# Substitutions at a nanobody interface with holo-[acyl-carrier-protein] synthase

The starting design is a nanobody (VHH) of 113 residues, set against holo-[acyl-carrier-protein] synthase from a Verrucomicrobiales bacterium. All structures and outcomes here come from prediction, and none from measurement.

Target sequence: MIVGTGLDIIDVERVRAIHQRWGDRFLSRFLGDAEKAYFCAAADPAPGIAARFAAKEAVSKALGTGIGGRVGWHDIEIANEPSGRPNVTLQAGALEVLQELGGRQVLISLSHSQGQAAAMAVIEG

Starting nanobody: QVQLQESGGGLVQAGGSLRLSCAASGNDFGLNFMGWYRQAPGKEREFVAAITFTDSTNYADSVKGRFTISRDNAKNTVYLQMNSLKPEDTAVYYCASNYGDYWGQGTQVTVSS

In silico complex, binder last:
């Protein structure tokens, strides 16, 4: 049963500009160390970084909270399986909200191209 | 490091409007996600609104449609436009950065019936 859905779309060039200016300080605002390491070898990391931002926004919307109250950026961790498939791990306030909703897992899908990155989230109960 | 200073609070009649401002010091304002929180006497602090570095916004259900968060990066300032105020909105309003890592001193908003 689906108990929540979320979607977010973000401008990649806005993310690229901020990342070029601030580097790791920017990434640390919303990514953990493992998440940051994923981008170290990328020739152009901006689309992937933007997709991660959009993914955390989408997850927070699927939880029904958005970011800022009970759910923070670091409550949501996105990693890639060896297959390349992204997965989501929730902790702290995000995990508590998931459990209150009767959710069992969060599924995400990411897409990006020049100009935009998008993410959707589905909470399955 | 961010230092935050709220202003614009005061006394207003129900149905009225106020605009809060939060001036941020420091040179990394563009990296911050900014938020407004409020605390009424004897109650826990509650989330009101947040804005990200990409200007996406989030609001508590109790204020949706009445309050608007915005920011001006040239002035390192975040705003909360509060319309259709109710007595239940009476509280000290706090500006916060980075999900509560840094807080302002607060500004009192009192909505009379």
């Amino acid at each position: 049963m689906i108990v929540g859905t979320g979607l977010d779309i973000i401008d990649v060039e806005r993310v690229r500009a901020i990342h070029q200016r601030w580097g790791d300080r920017f990434l640390s605002r919303f990514l953990g160390d493992a998440e940051k390491a994923y981008f170290c070898a990328a020739a152009d990391p901006a689309p992937g970084i933007a997709a991660r931002f959009a993914a955390k926004e989408a997850v927070s919307k699927a939880l029904g909270t958005g970011i800022g109250g009970r759910v923070g950026w670091h409550d949501i961790e996105i990693a890639n399986e060896p297959s390349g498939r992204p997965n989501v791990t929730l902790q702290a306030g995000a995990l508590e909200v998931l459990q209150e909703l009767g959710g069992r897992q969060v599924l995400i899908s990411l897409s990006h191209s020049q100009g935009q990155a998008a993410a959707m989230a589905v909470i399955e109960g | 490091q961010v230092q935050l200073q709220e202003s614009g609070g005061g006394l207003v009649q129900a149905g009225g409007s106020l605009r809060l401002s939060c001036a941020a010091s420091g040179n990394d304002f563009g990296l911050n996600f900014m938020g407004w929180y409020r605390q009424a006497p004897g109650k826990e602090r509650e989330f009101v609104a947040a804005i990200t570095f990409t200007d996406s916004t989030n609001y508590a259900d109790s204020v949706k449609g009445r309050f608007t968060i915005s920011r001006d990066n040239a002035k390192n300032t975040v705003y909360l436009q509060m319309n259709s105020l109710k007595p239940e909105d009476t509280a000290v309003y706090y500006c916060a950065s980075n999900y509560g890592d840094y807080w302002g001193q607060g500004t009192q908003v009192t909505v009379s019936s």

Residues are numbered sequentially along each chain, without an antibody numbering scheme. Both chains have an F53, so watch which is meant.

The binder's CDR1 lies on a helical surface containing target W22, R25, F26 and R29. In CDR2, binder F53 meets target I18, F26 and F53, while binder D55 forms a salt bridge with target R14. Binder N58, Y99 and the framework residues Y37 and F47 engage a glycine-rich target loop running from T65 to G72.

Each trial is compared with the template, the best design up to that point.

## Trial 1: N32->Y

Binder N32, in CDR1, hydrogen-bonds to target R29. Relative to the template, N32->Y seems to leave predicted complex formation about the same, and it is not carried forward.

The tyrosine rests against R29. Aromatic rings pair well with arginine, so one modest contact may simply replace another.

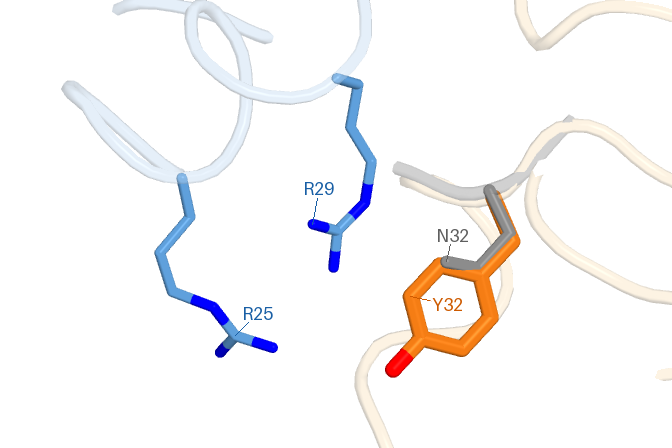
N32->Y beside target R25 and R29, with the old side chain gray, the new one orange and target residues blue. These views use one predicted model apiece and draw its polar contacts as dashes; the discussion ignores those that don't recur across predictions.

## Trial 2: L31->F + F33->Y + N98->R

In CDR1, L31 touches target W22, R25 and F26, and F33 touches target R29 and W73. N98, in CDR3, also lies against R29. It would seem that these substitutions leave predicted affinity far lower. The template stays.

The variant cannot be placed reliably. An arginine beside target R29 could be repelled, and the larger rings could crowd the site, but the effects cannot be separated.

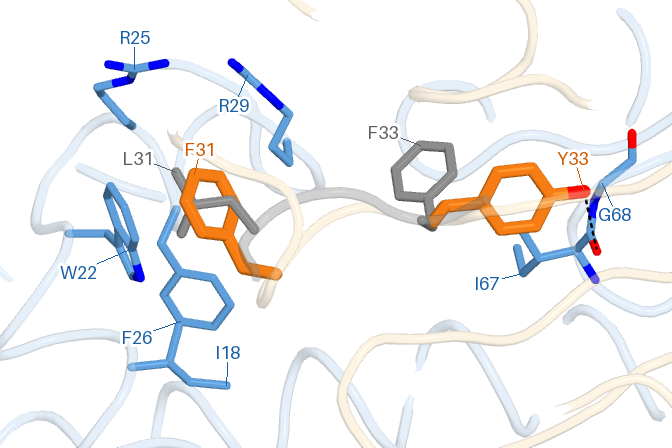
L31->F and F33->Y with target I18, W22, R25, F26, R29, I67 and G68.

## Trial 3: L31->D + S56->Y + Y99->F

Binder L31 again starts against target W22, R25 and F26. S56, in CDR2, hydrogen-bonds to target E57, and Y99, in CDR3, lies along the target loop, bonding to the backbone of G69, R70 and V71. Given these substitutions, the model would expect greatly diminished binding, so none is kept.

D31 forms salt bridges with target R14 and R21, Y56 meets target K61, and F99 shifts to target I67 and W73. The hydrogen bonds to E57 and from position 99 to the loop are gone. The new salt bridges apparently cannot offset the combined disruption.

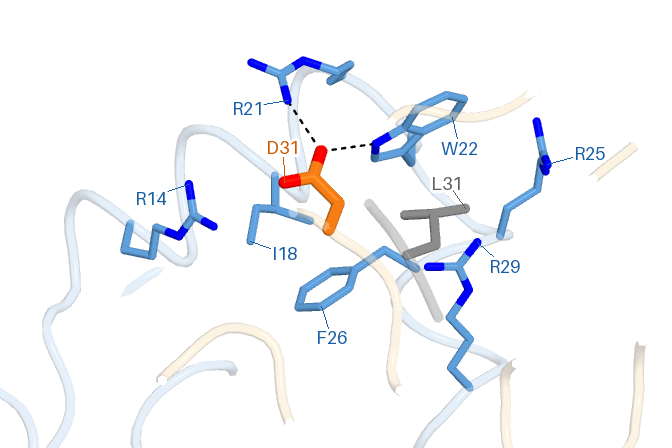
L31->D with target R14, I18, R21, W22, R25, F26 and R29.

## Trial 4: F33->L

The ring of binder F33 contacts target R29 and W73. Predicted affinity following F33->L turns out lower, and the template is unchanged.

Leucine touches target I67 instead. Elsewhere, the hydrogen bonds from binder Y37 to target G68 and from binder S56 to target E57 disappear. Hydrophobicity alone seems insufficient here, and a broad, flat ring may help seat the neighboring residues.

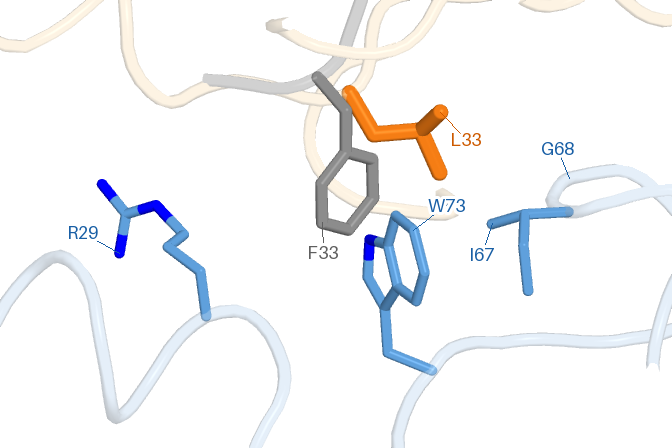
F33->L with target R29, I67, G68 and W73.

## Trial 5: A50->N + N58->Q + N98->Y

In CDR2, A50 only grazes target I67 and G68, while N58 bonds to the backbone of target T65 and I67 and rests on G66. Binder N98 touches target R29. Relative to the template, this set is predicted to strongly disfavor complex formation, and it is dropped.

N50 and Y98 make only marginal contact. Q58 still touches G66 but makes neither backbone bond, and binder Y37 loses its bond to G68. A looser hold on the target loop is a plausible cause, though no single substitution can be blamed.

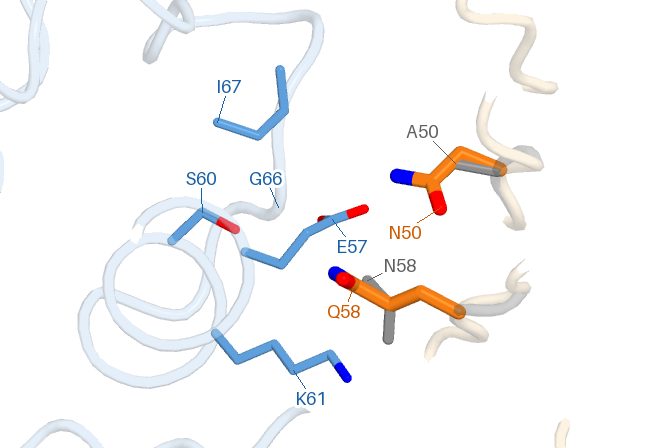
N58->Q and A50->N with target E57, S60, K61, G66 and I67, the old binder overlaid on the new pose.

## Trial 6: T52->M

Binder T52, in CDR2, touches target F53. It would seem that T52->M leaves predicted affinity roughly where it was, so threonine stays.

Methionine reaches target I67 and W73, while binder T54 takes up contact with target F53. There appears to be room for a larger side chain, although this flexible one brings no clear gain.

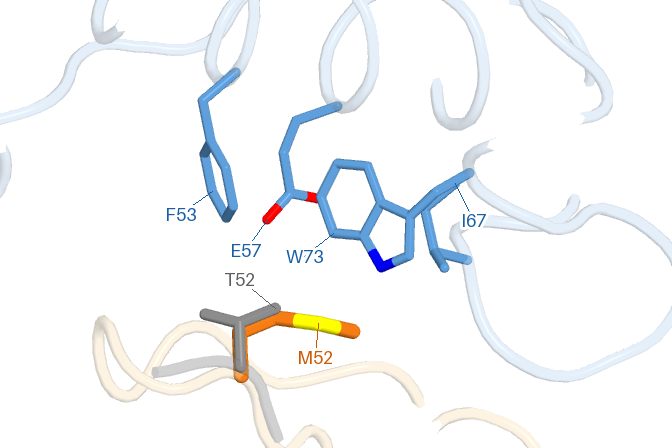
T52->M with target F53, E57, I67 and W73.

## Trial 7: D28->W + F33->S + F53->Y

Binder D28, in CDR1, touches target W22 and forms salt bridges with R25 and R29. Binder F33 meets target R29 and W73, and binder F53 lies among target I18, F26 and F53. Given these substitutions, the model would expect much weaker binding. The template stands.

No dependable pose emerges. The set removes a complementary charge, deletes a ring and brings a hydroxyl to a nonpolar patch, any of which could contribute.

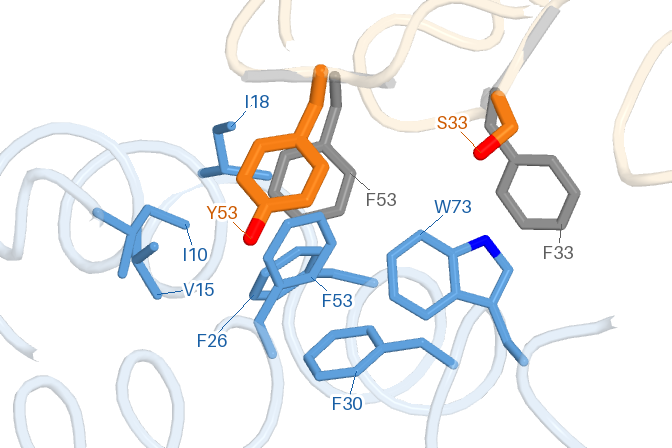
F53->Y and F33->S with target I10, V15, I18, F26, F30, F53 and W73, the variant overlaid on the earlier design's pose.

## Trial 8: N58->M

The amide of binder N58 bonds to the backbone of target T65 and I67. Predicted affinity following N58->M turns out far lower, and asparagine is retained.

The model finds no convincing arrangement for the complex. Methionine cannot reproduce the amide's hydrogen bonds. Together with their loss in the glutamine variant of trial 5, this suggests that the loop needs a polar group at just the right reach.

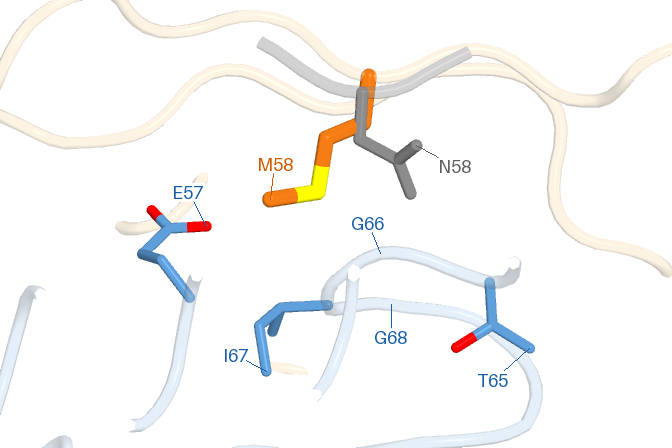
N58->M with target E57, T65, G66, I67 and G68.

## Trial 9: F33->P

Binder F33 still lies against target R29 and W73. Relative to the template, F33->P seems to strongly disfavor complex formation in the prediction, and it is set aside.

The binder's placement becomes uncertain. Proline removes the aromatic surface and restricts the backbone, so it may also distort CDR1.

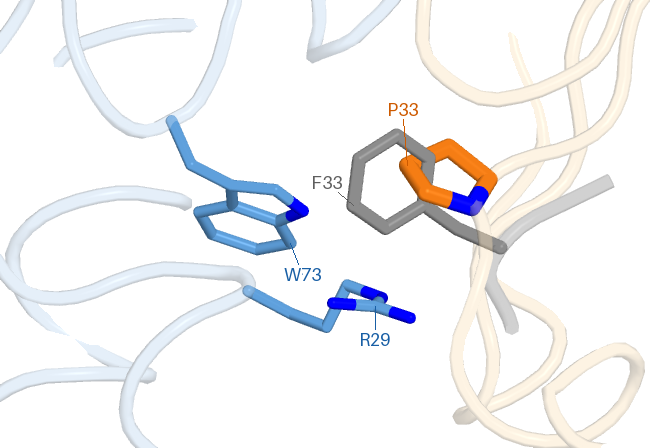
F33->P with target R29 and W73.

## Trial 10: F33->S

Serine now replaces the same ring, next to target R29 and W73, as a lone substitution. It would seem that F33->S leaves predicted affinity much lower. The template keeps F33.

S33 hydrogen-bonds to W73, but binder F53 loses target I18 and binder N58 loses its bond to target I67. Leucine, proline and serine all fall short, which points to the ring's size and shape. This substitution alone could account for the loss in trial 7, so that trial says little about its other two.

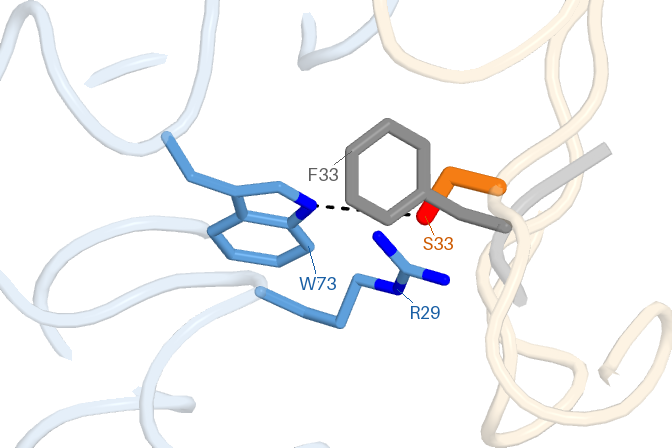
F33->S with target R29 and W73.

## Trial 11: S56->N

Binder S56 hydrogen-bonds to target E57. Given S56->N, the model would expect diminished binding, and serine stays.

Asparagine only brushes target D8, F53 and E57. Although it can donate hydrogen bonds, its longer side chain probably suits this position less well than a short hydroxyl does.

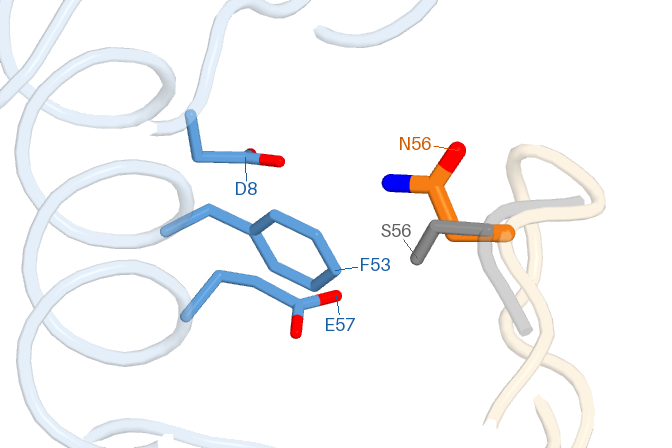
S56->N with target D8, F53 and E57.

## Trial 12: T52->F

Binder T52 rests against target F53. Predicted affinity following T52->F turns out higher, and this variant becomes the template.

F52 contacts target E57, I67 and W73. Binder F53 also gains target I10, while binder D28 loses some packing against target R25. Methionine reached I67 and W73 without benefit, so the advantage probably lies in how a rigid aromatic ring fills the space.

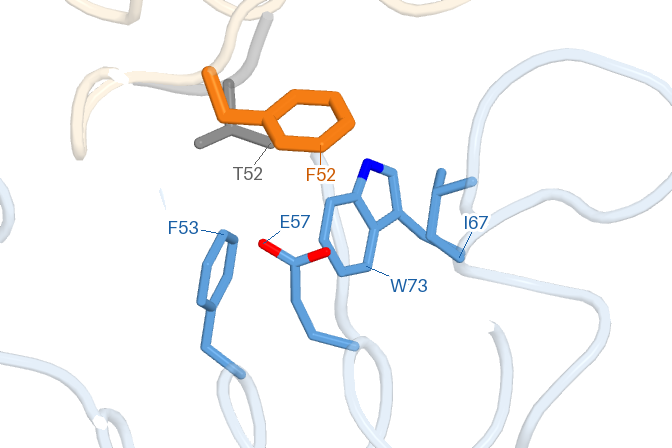
T52->F with target F53, E57, I67 and W73.

## Trial 13: G30->D

Binder G30, in CDR1, has only slight contact with target I18. Relative to the template, G30->D seems to leave predicted complex formation essentially unaffected, and it is not adopted.

D30 forms a salt bridge with target R21 and a hydrogen bond with W22, while binder F53 loses target I10. The gains and the loss may cancel, and exposed salt bridges often add little.

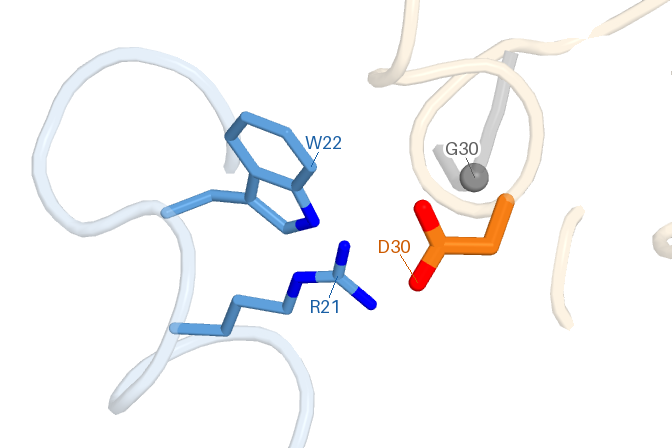
G30->D with target R21 and W22.

## Trial 14: D101->W

Binder D101, in CDR3, sits at the fringe of the interface near target R29. It would seem that D101->W leaves predicted affinity far lower, so the template is unchanged.

Tryptophan likewise only skims R29, and the contacts do not explain the drop. Lost negative charge or an altered CDR3 shape is possible.

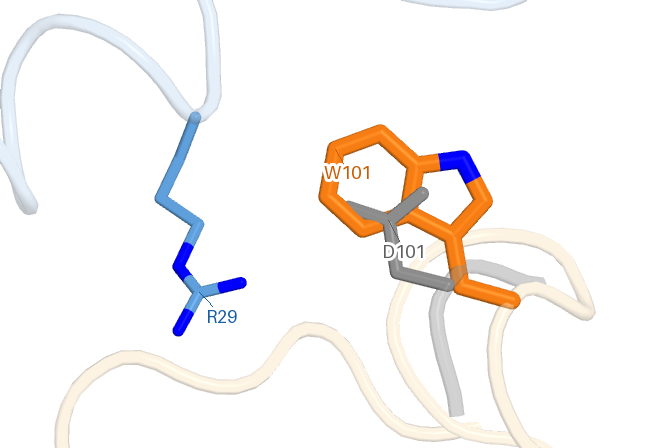
D101->W near target R29.

## Trial 15: F29->V + G30->D + G100->R

Binder F29, in CDR1, and G100, in CDR3, have no consistent contact with the target, and binder G30 grazes target I18. Given these substitutions, the model would expect improved binding. All three join F52 in the new template.

V29 lightly touches target W22. D30 rests on W22 and now forms salt bridges with target R25 and R29, and binder D28 gains a backbone hydrogen bond to R25. R100 bonds to the backbone of target G69.

G30->D alone made no clear difference, so the gain appears to need at least one of its companions. V29 may let CDR1 settle differently, or R100 may secure the target loop, but neither is tested alone.

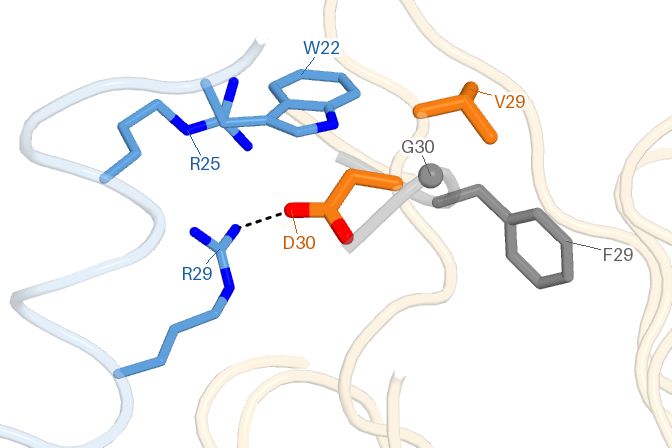
G30->D and F29->V with target W22, R25 and R29.

## Trial 16: N32->L

In the current template, binder N32 only brushes target I18 and W22. Predicted affinity following N32->L turns out higher, and leucine is carried forward.

L32 nestles against target I18, W22 and F26. Binder F53 gains contact with I18, and binder D28 gains a salt bridge with target R21. A nonpolar side chain probably suits this patch better than an amide. In trial 1, position 32 faced target R29, so the neutral tyrosine result belongs to a different setting.

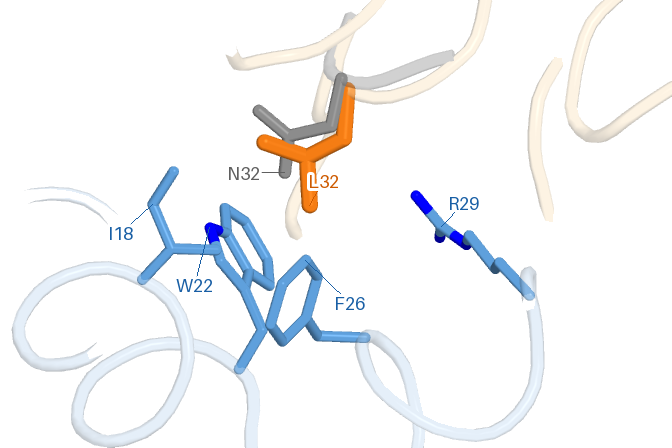
N32->L with target I18, W22, F26 and R29.

## Trial 17: F53->I

Binder F53 now contacts target I10, R14, V15, I18, F26 and F53. Relative to the template, F53->I seems to leave predicted complex formation about the same, and phenylalanine stays.

Isoleucine keeps only I18 and F26. Binder L32 trades I18 for target R25 and R29, binder F33 gains target I67, and binder D28 loses target R21 and W22. Neighboring residues may compensate for the smaller side chain. A residue with extensive contacts is not necessarily irreplaceable.

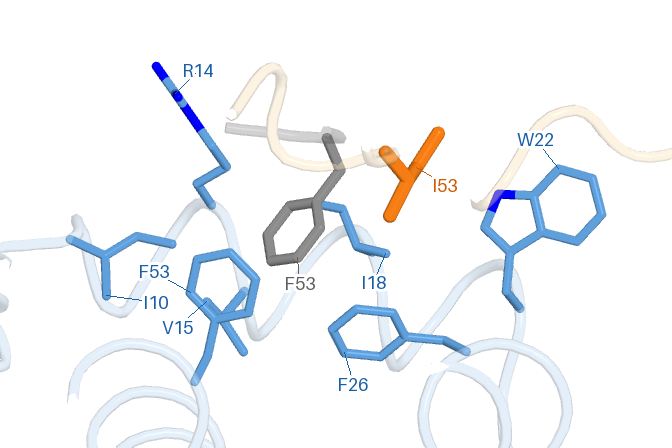
F53->I with target I10, R14, V15, I18, W22, F26 and F53.

## The final design

The best design is the template from trial 16, carrying F29->V + G30->D + N32->L + T52->F + G100->R. Its predicted binding is far better than that of the start, and its interface is modelled with confidence.

Final nanobody: QVQLQESGGGLVQAGGSLRLSCAASGNDVDLLFMGWYRQAPGKEREFVAAIFFTDSTNYADSVKGRFTISRDNAKNTVYLQMNSLKPEDTAVYYCASNYRDYWGQGTQVTVSS

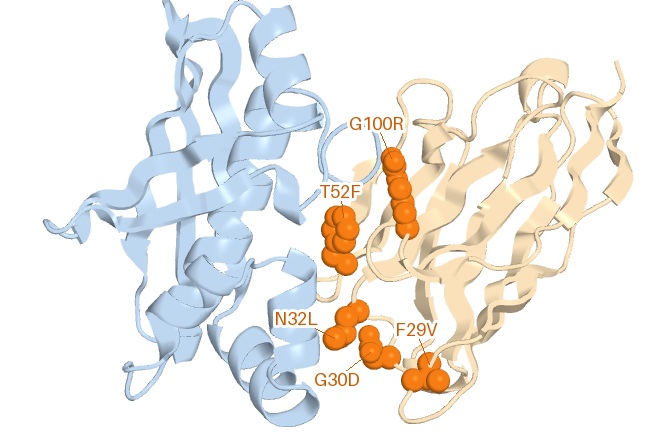
The final complex, with the target pale blue, the binder pale orange and side chains that differ from the start as orange spheres.

## What this target wants from a binder

The predictions favor a nonpolar center. Binder position 33 prefers phenylalanine, which finally contacts target F26, R29, F30, F53 and W73. Position 52 benefits from a ring against target I67 and W73, and position 32 from leucine against target I18, W22 and F26. Position 53 accepts either phenylalanine or isoleucine.

Around this center, the favored design matches the target's polar groups. Binder N58 bonds to the loop backbone, supported by Y37, Y99 and R100, and binder S56 bonds to target E57. Binder D28, D30 and D55 face the target's arginines, although adding D30 helps only as part of a combination.

The predictions argue against leucine, proline or serine at binder position 33, methionine at 58, asparagine at 56 and tryptophan at 101. They also caution against combinations that give up hydrogen bonds to the glycine-rich loop, even when new salt bridges appear elsewhere.